# Mutating an antibody Fv against an H-type lectin domain-containing protein

The target is an H-type lectin domain-containing protein from an unclassified Epibacterium.

Target sequence: MRTTRLRNPRTSIVQGDVEVFSEFDSGGTMWTGEGERERRLHLRFDEAFAAPPAIHLTASLMDMDHAAAYRAELVAEEISAEGFDVVFRTWSDSRVARVRAAWMAIGDMPFEDDWDVE

Starting Fv, numbered sequentially along each chain: VH: EVKLVESGGGLVKPGGSLKLSCAASGFTFSKYFMSWVRQSPEKRLEWVAEVSQKGNRKYYPDTVTGRFTISRDNAKNILYLEMSSLRSEDTAMYYCTRDDGDIGIPGGFAYWGQGTLVTVSA VL: DILLTQSPASLSASVGETVTITCRASENKSDNYAWYQQKQGKSPQLLVYNADTLAEGVPSRFSGSGSDTQFSLKINTLQPEDFGTYYCQHHYKYLWTFGGGTKLEIK

Folding the sequences together gives this model.
Amino acid sequence: MRTTRLRNPRTSIVQGDVEVFSEFDSGGTMWTGEGERERRLHLRFDEAFAAPPAIHLTASLMDMDHAAAYRAELVAEEISAEGFDVVFRTWSDSRVARVRAAWMAIGDMPFEDDWDVE
Amino acid sequence: EVKLVESGGGLVKPGGSLKLSCAASGFTFSKYFMSWVRQSPEKRLEWVAEVSQKGNRKYYPDTVTGRFTISRDNAKNILYLEMSSLRSEDTAMYYCTRDDGDIGIPGGFAYWGQGTLVTVSA
Amino acid sequence: DILLTQSPASLSASVGETVTITCRASENKSDNYAWYQQKQGKSPQLLVYNADTLAEGVPSRFSGSGSDTQFSLKINTLQPEDFGTYYCQHHYKYLWTFGGGTKLEIK
């Protein structure tokens, strides 16, 4: 369990939605392949946080073949003040056509505006 | 239509300095990371700088770190590349590019200017 | 960081032939591979991004494929306007790496 303490008014919530992959039409290995498979997408924050933020990540779309077991792992990795990775994994005979993820980053932004008195 | 126009290239001696400009139009400039990519006389392509939407985050490869500075003026829609301590291997065509990675073209540069030539020779 | 080895370095082919250009990465970081076409005297033009997705306006005779460390650009039924130089490119985080290029010439 990880706790990130937020300090109002510095606290920012940054949200978005991203297509992790879409491989049905292209015949990509998430749809056509077997075994352990991974897709990784690096997301960049428009503005950097003061420190690595807390990330909440959830699938907003998961399009999988009904004929195989649903095997899906969706995680945030490489979390930094500047961005993070959205990582989707599947394995065995699962067939995944496409995935979209909704994400939220919560953390403190730096006091850059306080340095404009120069 | 998206348009990128580079300028400021020229002939300069080793150790010299030069400032390139890229005028942008046809899109909301401040919403995009912007980049510089150069092409050597041997036709090799090399990414040399990237800047965030507000201009406060800047990224460079080791080959130019400490010598090149990318910046932007969002009020004027101009991207800059300041080059110092220039070497003969910096001779190249310098292209301004828009980074569309946050809007559905991850990792690719869909829009390029026509380039401005920088020649570093004694 | 990633080294991209593009092969062949040059290729001669006739109109109507099908050709394949390959790009091999020294390690697997992401599938964010792009392909560019550059005609003499012009800026590079994006053909493929995300390894297998055609950029807008690119003819369907072009296709990208691959995974892990091996990626390919295939051009079906070459047309006269397809001759030029082709580059692969990899991107992860804040690093863009280009292949050495493949010159495609008319036979």
């Amino acid at each position: 369990m990880r706790t990130t303490r937020l300090r109002n008014p510095r606290t920012s919530i940054v949200q978005g939605d991203v297509e992790v992959f879409s491989e049905f039409d292209s015949g990509g290995t998430m749809w056509t392949g077997e075994g352990e498979r991974e897709r990784r997408l690096h997301l960049r924050f428009d503005e950097a946080f003061a420190a690595p933020p807390a990330i909440h990540l959830t699938a907003s779309l998961m399009d999988m073949d009904h004929a195989a077991a649903y095997r899906a792992e969706l995680v945030a990795e490489e979390i930094s003040a500047e961005g993070f990775d959205v990582v989707f994994r599947t394995w065995s005979d699962s067939r995944v056509a496409r995935v979209r993820a909704a994400w939220m980053a919560i953390g403190d932004m730096p006091f850059e505006d306080d340095w404009d008195v120069e | 239509e998206v348009k990128l126009v580079e300028s400021g290239g020229g002939l300069v001696k080793p150790g010299g300095s030069l400032k390139l400009s890229c005028a942008a139009s046809g899109f909301t400039f401040s919403k995009y990371f912007m980049s510089w990519v150069r092409q050597s006389p041997e036709k090799r392509l090399e990414w040399v700088a990237e800047v965030s939407q507000k201009g406060n985050r800047k990224y460079y490869p080791d080959t130019v770190t400490g010598r090149f500075t990318i910046s932007r003026d969002n009020a004027k829609n101009i991207l800059y590349l300041e080059m110092s301590s220039l070497r003969s291997e910096d001779t190249a065509m310098y292209y301004c590019t828009r980074d569309d990675g946050d809007i559905g073209i991850p990792g690719g540069f869909a829009y390029w200017g026509q380039g401005t030539l920088v020649t570093v020779s004694a | 960081d990633i080294l991209l080895t593009q092969s062949p370095a040059s290729l001669s082919a006739s109109v109507g032939e099908t050709v394949t250009i390959t790009c091999r990465a020294s390690e697997n970081k992401s599938d964010n591979y792009a392909w560019y076409q550059q005609k003499q005297g012009k800026s590079p033009q994006l053909l493929v991004y995300n390894a297998d997705t055609l950029a807008e306006g690119v003819p369907s005779r072009f296709s990208g494929s691959g995974s892990d460390t091996q990626f390919s650009l295939k051009i079906n039924t070459l047309q006269p306007e397809d001759f030029g130089t082709y580059y692969c490119q990899h991107h992860y985080k804040y690093l863009w790496t280009f292949g050495g290029g493949t010159k495609l010439e008319i036979k």

Every structure here, and every gain, loss or tie in binding, is computed rather than measured.

## Light-chain D31N

D31, in CDR-L1, forms a salt bridge with target R39. If the binder takes on D31N, its engagement with the target will likely be enhanced, so this candidate becomes the baseline.

N31 only grazes target E23 and R39, while heavy-chain G101 and I103 gain contacts with target R44. The benefit may come from this distant adjustment.

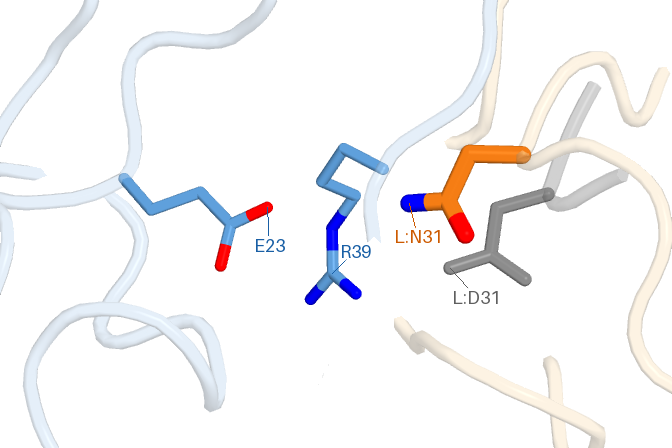
Light-chain D31N near target E23 and R39, with the old side chain gray, the new one orange and target residues blue. The close-ups each come from a single predicted structure, whose polar contacts are dashed; only those that persist from model to model count as bonds in the text.

## Heavy-chain F33W + I103S + I105L

F33, in CDR-H1, rests against target R44. In CDR-H3, I103 contacts target R44, F45 and W103, while I105 has no steady partner. Compared with the baseline, the combination is predicted to enhance affinity, and it carries forward.

W33 stays against R44, S103 only brushes target L43, and L105 meets target V18 and L43. Leucine suits that nonpolar patch, but no mutation can be credited separately.

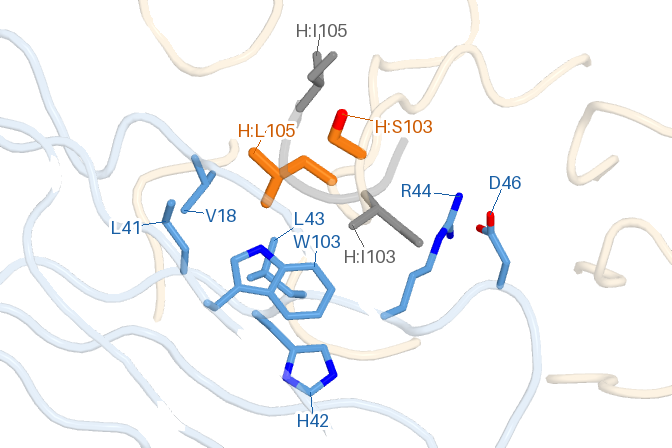
Heavy-chain I103S + I105L with target V18, L43, R44 and W103.

## Heavy-chain Y59L + D99W + G104I

Y59, in CDR-H2, hydrogen-bonds to target E82. In CDR-H3, D99 forms a salt bridge with target R44, and G104 pairs with that arginine backbone to backbone. Predicted binding goes down sharply, and the baseline stands.

The complex cannot be modelled reliably, so new contacts are unknown. Losing a charge partner for R44 and crowding the loop are both plausible causes.

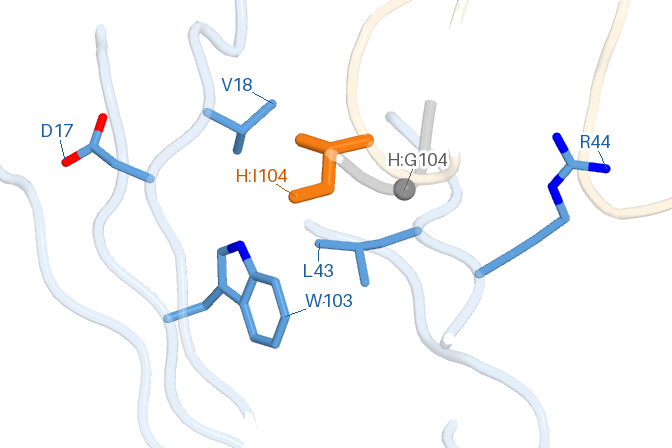
Heavy-chain G104I with target D17, V18, L43, R44 and W103.

## Light-chain H91W

H91, in CDR-L3, makes only marginal contact with target R44. The H91W variant seems, by prediction, to bind more strongly, and it becomes the baseline.

W91 lies against both target H42 and R44, and light-chain Y94 also gains contact with H42. The larger ring probably fills space that histidine leaves open.

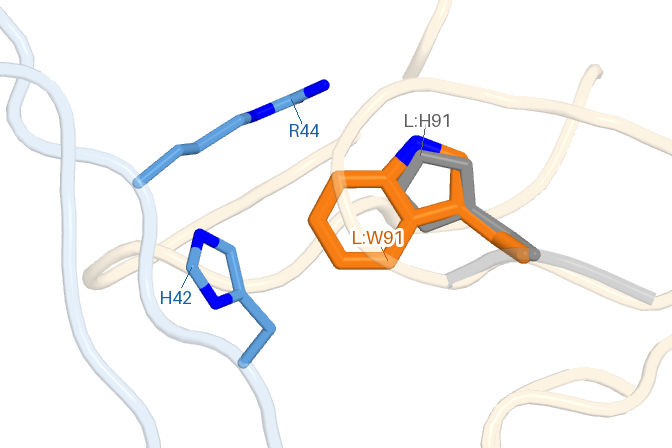
Light-chain H91W with target H42 and R44.

## Heavy-chain S52N + D102I + light-chain W91Y + Y94N

Heavy-chain S52 and D102 have no steady partners in the baseline. Light-chain W91 contacts target H42 and R44, while Y94 touches both and hydrogen-bonds to target H42 and the E82 backbone. Once these mutations are introduced, the modelled interaction strengthens, and all are kept.

N52, in CDR-H2, hydrogen-bonds to the target D46 backbone, and heavy-chain W33 gains a bond to D46. Y91 retains H42, N94 bonds to E82, and I102 makes no lasting contact. Added hydrogen bonding to acidic residues may explain the gain, though the contributions cannot be separated.

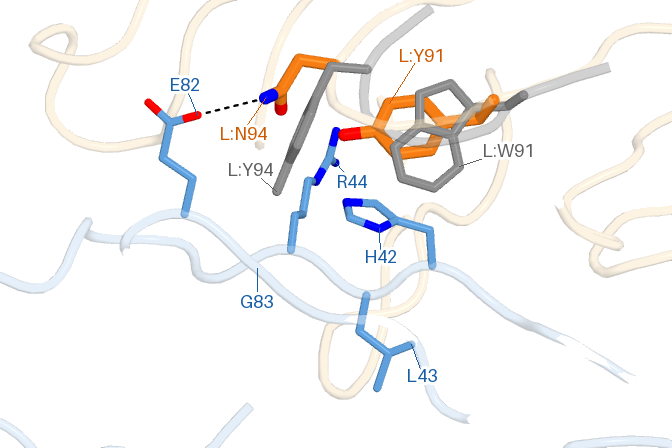
Light-chain Y94N + W91Y with target H42, R44 and E82.

## Heavy-chain K54L + S103A + G104D

K54, in CDR-H2, leans on target E47. S103 contacts target G16 and hydrogen-bonds to target D17 and W103, and G104 pairs with the R44 backbone. This variant is predicted to be affinity-lowering and is dropped.

L54 and A103 lose steady contact, and D104 engages target M1 instead of R44. Heavy-chain N52 also loses its D46 bond. Disrupted hydrogen bonding around CDR-H3 is one likely cost.

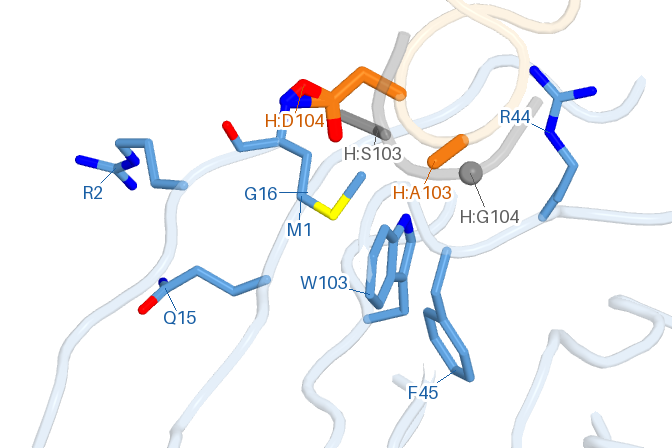
Heavy-chain S103A + G104D, with the old binder laid onto the new pose, near target M1, G16, R44 and W103.

## Heavy-chain Y59F

Y59 hydrogen-bonds to target E82. If the binder takes on Y59F, its engagement will likely be preserved, and the baseline stays.

Without the hydroxyl, F59 has no steady contact, while heavy-chain N52 gains a bond to target E47. The tyrosine's bond appears dispensable.

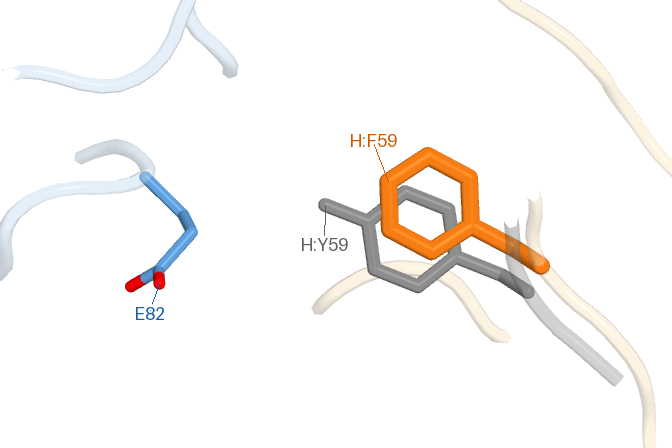
Heavy-chain Y59F beside target E82.

## Light-chain N94L

N94, in CDR-L3, also hydrogen-bonds to target E82. Compared with the baseline, N94L is predicted to reduce affinity greatly, and it is not kept.

L94 sits against target R44 and E82, while light-chain S30 and N32 lose packing on target R40 and H42. Leucine cannot donate a side-chain hydrogen bond as asparagine and tyrosine can, so it probably suits these charged neighbours poorly.

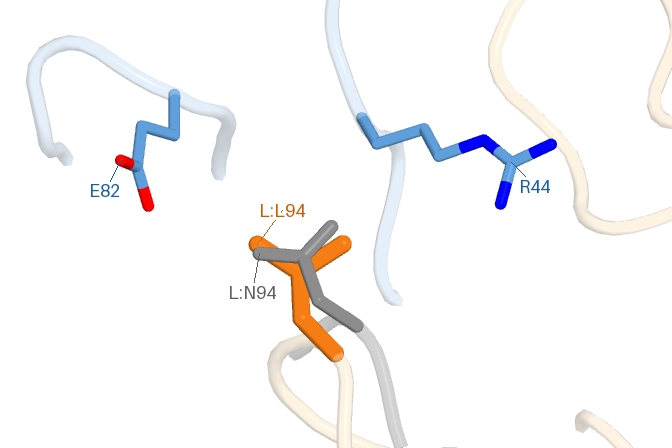
Light-chain N94L with target R44 and E82.

## Heavy-chain L105W

L105 rests on target L43. With L105W, predicted binding goes down, so leucine stays.

W105 finds no steady partner, and heavy-chain W33 and N52 lose their bonds to target D46. The indole may be too bulky here, shifting the neighbouring loops.

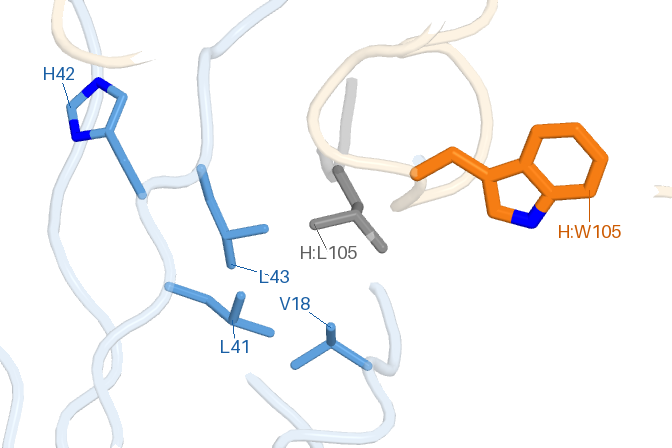
Heavy-chain L105W near target V18, L41, H42 and L43.

## Heavy-chain G104I + light-chain T53N + Y91H

Heavy-chain G104 pairs with the target R44 backbone. Light-chain T53, in CDR-L2, grazes target E19, and Y91 lies against target H42. In the prediction, this variant seems to bind far less strongly than the baseline, and it is discarded.

I104 keeps the backbone bond and adds packing on target L43, R44, F45 and W103. However, N53 has no steady partner, H91 loses H42, and heavy-chain W33 and N52 release target D46. Histidine's return may contribute, given the earlier gain from H91W, but so may bulk at heavy-chain 104.

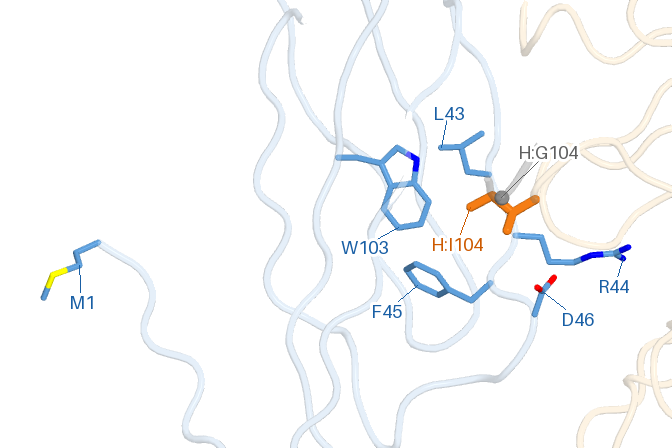
Heavy-chain G104I with target L43, R44, F45 and W103.

## Heavy-chain P106I

P106, in CDR-H3, sits against target R44. Once P106I is introduced, the modelled interaction weakens, so proline is retained.

I106 still contacts R44, but heavy-chain W33 and N52 lose their D46 bonds, which new polar contacts elsewhere apparently fail to offset. Proline's rigidity may help hold the loop in place.

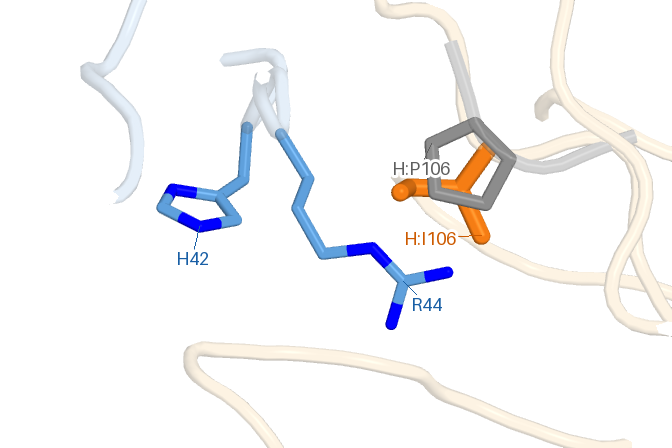
Heavy-chain P106I with target H42 and R44.

## Heavy-chain G104E

G104 makes its backbone hydrogen bond with target R44. Variant G104E is computed to be affinity-lowering, leaving the baseline in place.

E104 keeps that bond and contacts target R44, F45, D46 and W103, but brings its negative charge close to D46. Heavy-chain S103 loses its bond to target W103. Repulsion may contribute, although the losses in candidates carrying isoleucine suggest that space matters too.

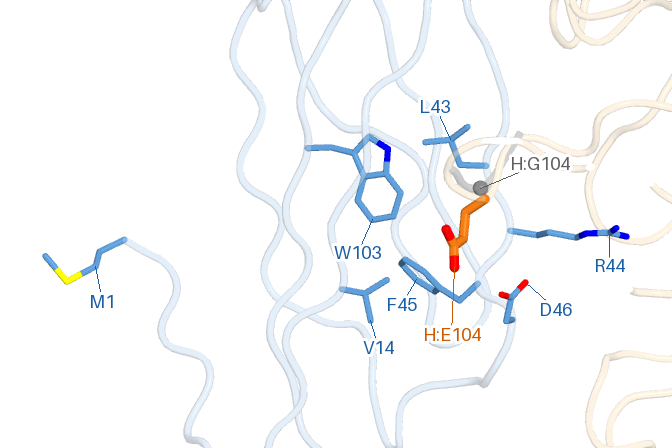
Heavy-chain G104E with target R44, F45, D46 and W103.

## Heavy-chain Y59N

Y59 reaches target E82 through a hydrogen bond. If the binder takes on Y59N, its engagement will likely be about the same, and the baseline is unchanged.

The shorter N59 has no steady contact. Together with Y59F, this suggests that neither the hydroxyl nor the ring contributes much.

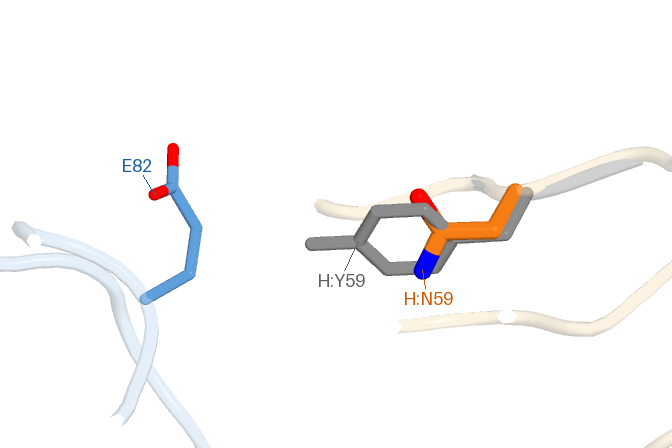
Heavy-chain Y59N beside target E82.

## Heavy-chain G104E + P106I + light-chain N32D + N50D

Heavy-chain G104 and P106 both engage target R44. Light-chain N32, in CDR-L1, and N50, in CDR-L2, touch target L41 and hydrogen-bond to the backbones of target H42 and E19, respectively. The combination is predicted to reduce affinity relative to the baseline and is set aside.

I106 stays on R44, but E104 loses the backbone bond, D32 only skims L41 and H42, and D50 has no steady contact. Aspartate lacks asparagine's donor group, which could matter. However, each heavy-chain mutation already lowers predicted affinity alone, so the aspartates' effect is unresolved.

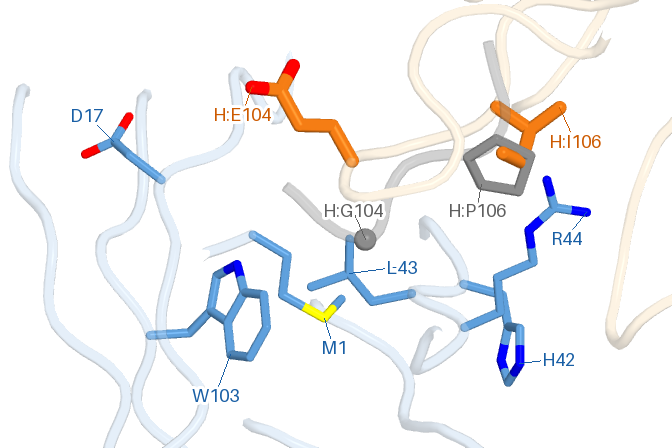
Heavy-chain G104E + P106I with target D17, H42, L43 and R44.

## Heavy-chain Q53N + G104V + L105F + light-chain N50A

Heavy-chain Q53, in CDR-H2, hydrogen-bonds to target D46, G104 pairs with target R44, and L105 rests on target L43. Light-chain N50 engages target E19 and L41. Predicted binding goes down, and the baseline holds.

N53 and A50 only brush D46 and L41, respectively, while V104 and F105 have no steady partners. Shortened side chains and a bulkier CDR-H3 could both be responsible.

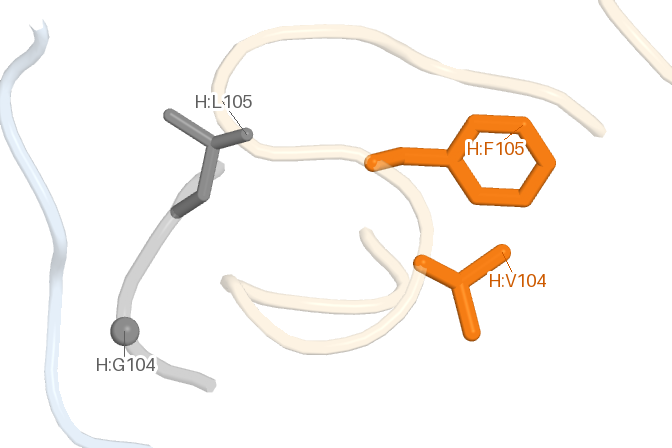
Heavy-chain L105F + G104V, with the old binder laid onto the new pose and no target residue close enough to draw.

## The resulting design

The best design is the fifth candidate, carrying heavy-chain F33W + S52N + D102I + I103S + I105L and light-chain D31N + H91Y + Y94N. It is predicted to bind far better than the starting Fv, with a confidently modelled interface.

Final sequence: VH: EVKLVESGGGLVKPGGSLKLSCAASGFTFSKYWMSWVRQSPEKRLEWVAEVNQKGNRKYYPDTVTGRFTISRDNAKNILYLEMSSLRSEDTAMYYCTRDDGISGLPGGFAYWGQGTLVTVSA VL: DILLTQSPASLSASVGETVTITCRASENKSNNYAWYQQKQGKSPQLLVYNADTLAEGVPSRFSGSGSDTQFSLKINTLQPEDFGTYYCQHYYKNLWTFGGGTKLEIK

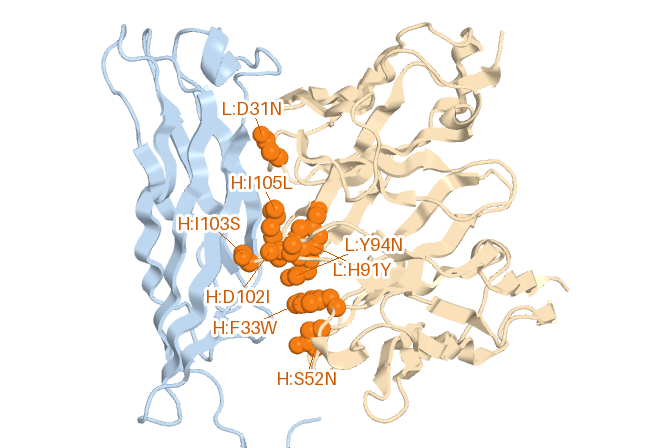
The final complex, with the target pale blue, the binder pale orange and side chains that differ from the start as orange spheres.

## What the predictions favor

The interface centres on target H42 through D46. In the best design, target R44 meets acidic heavy-chain E50 and D99, packing from W33 and P106, and the G104 backbone. Target D46 takes hydrogen bonds from heavy-chain W33, N52, Q53 and R57. Several of these recur as losses in candidates with weaker predicted binding, suggesting that they are worth protecting.

In CDR-H3, the predictions favor glycine at 104, a moderate aliphatic side chain such as leucine at 105 against target L43, and proline at 106. On the light chain, they favor a large aromatic at 91 against target H42, a hydrogen-bond donor at 94 facing target E82, and asparagine over aspartate at 31. Heavy-chain 59 tolerates phenylalanine or asparagine.

The predictions argue against leucine at light-chain 94, large rings at heavy-chain 105, and added bulk or negative charge at heavy-chain 104. Every candidate replacing that glycine has weaker predicted binding, even when it gains packing, although only G104E is tested alone.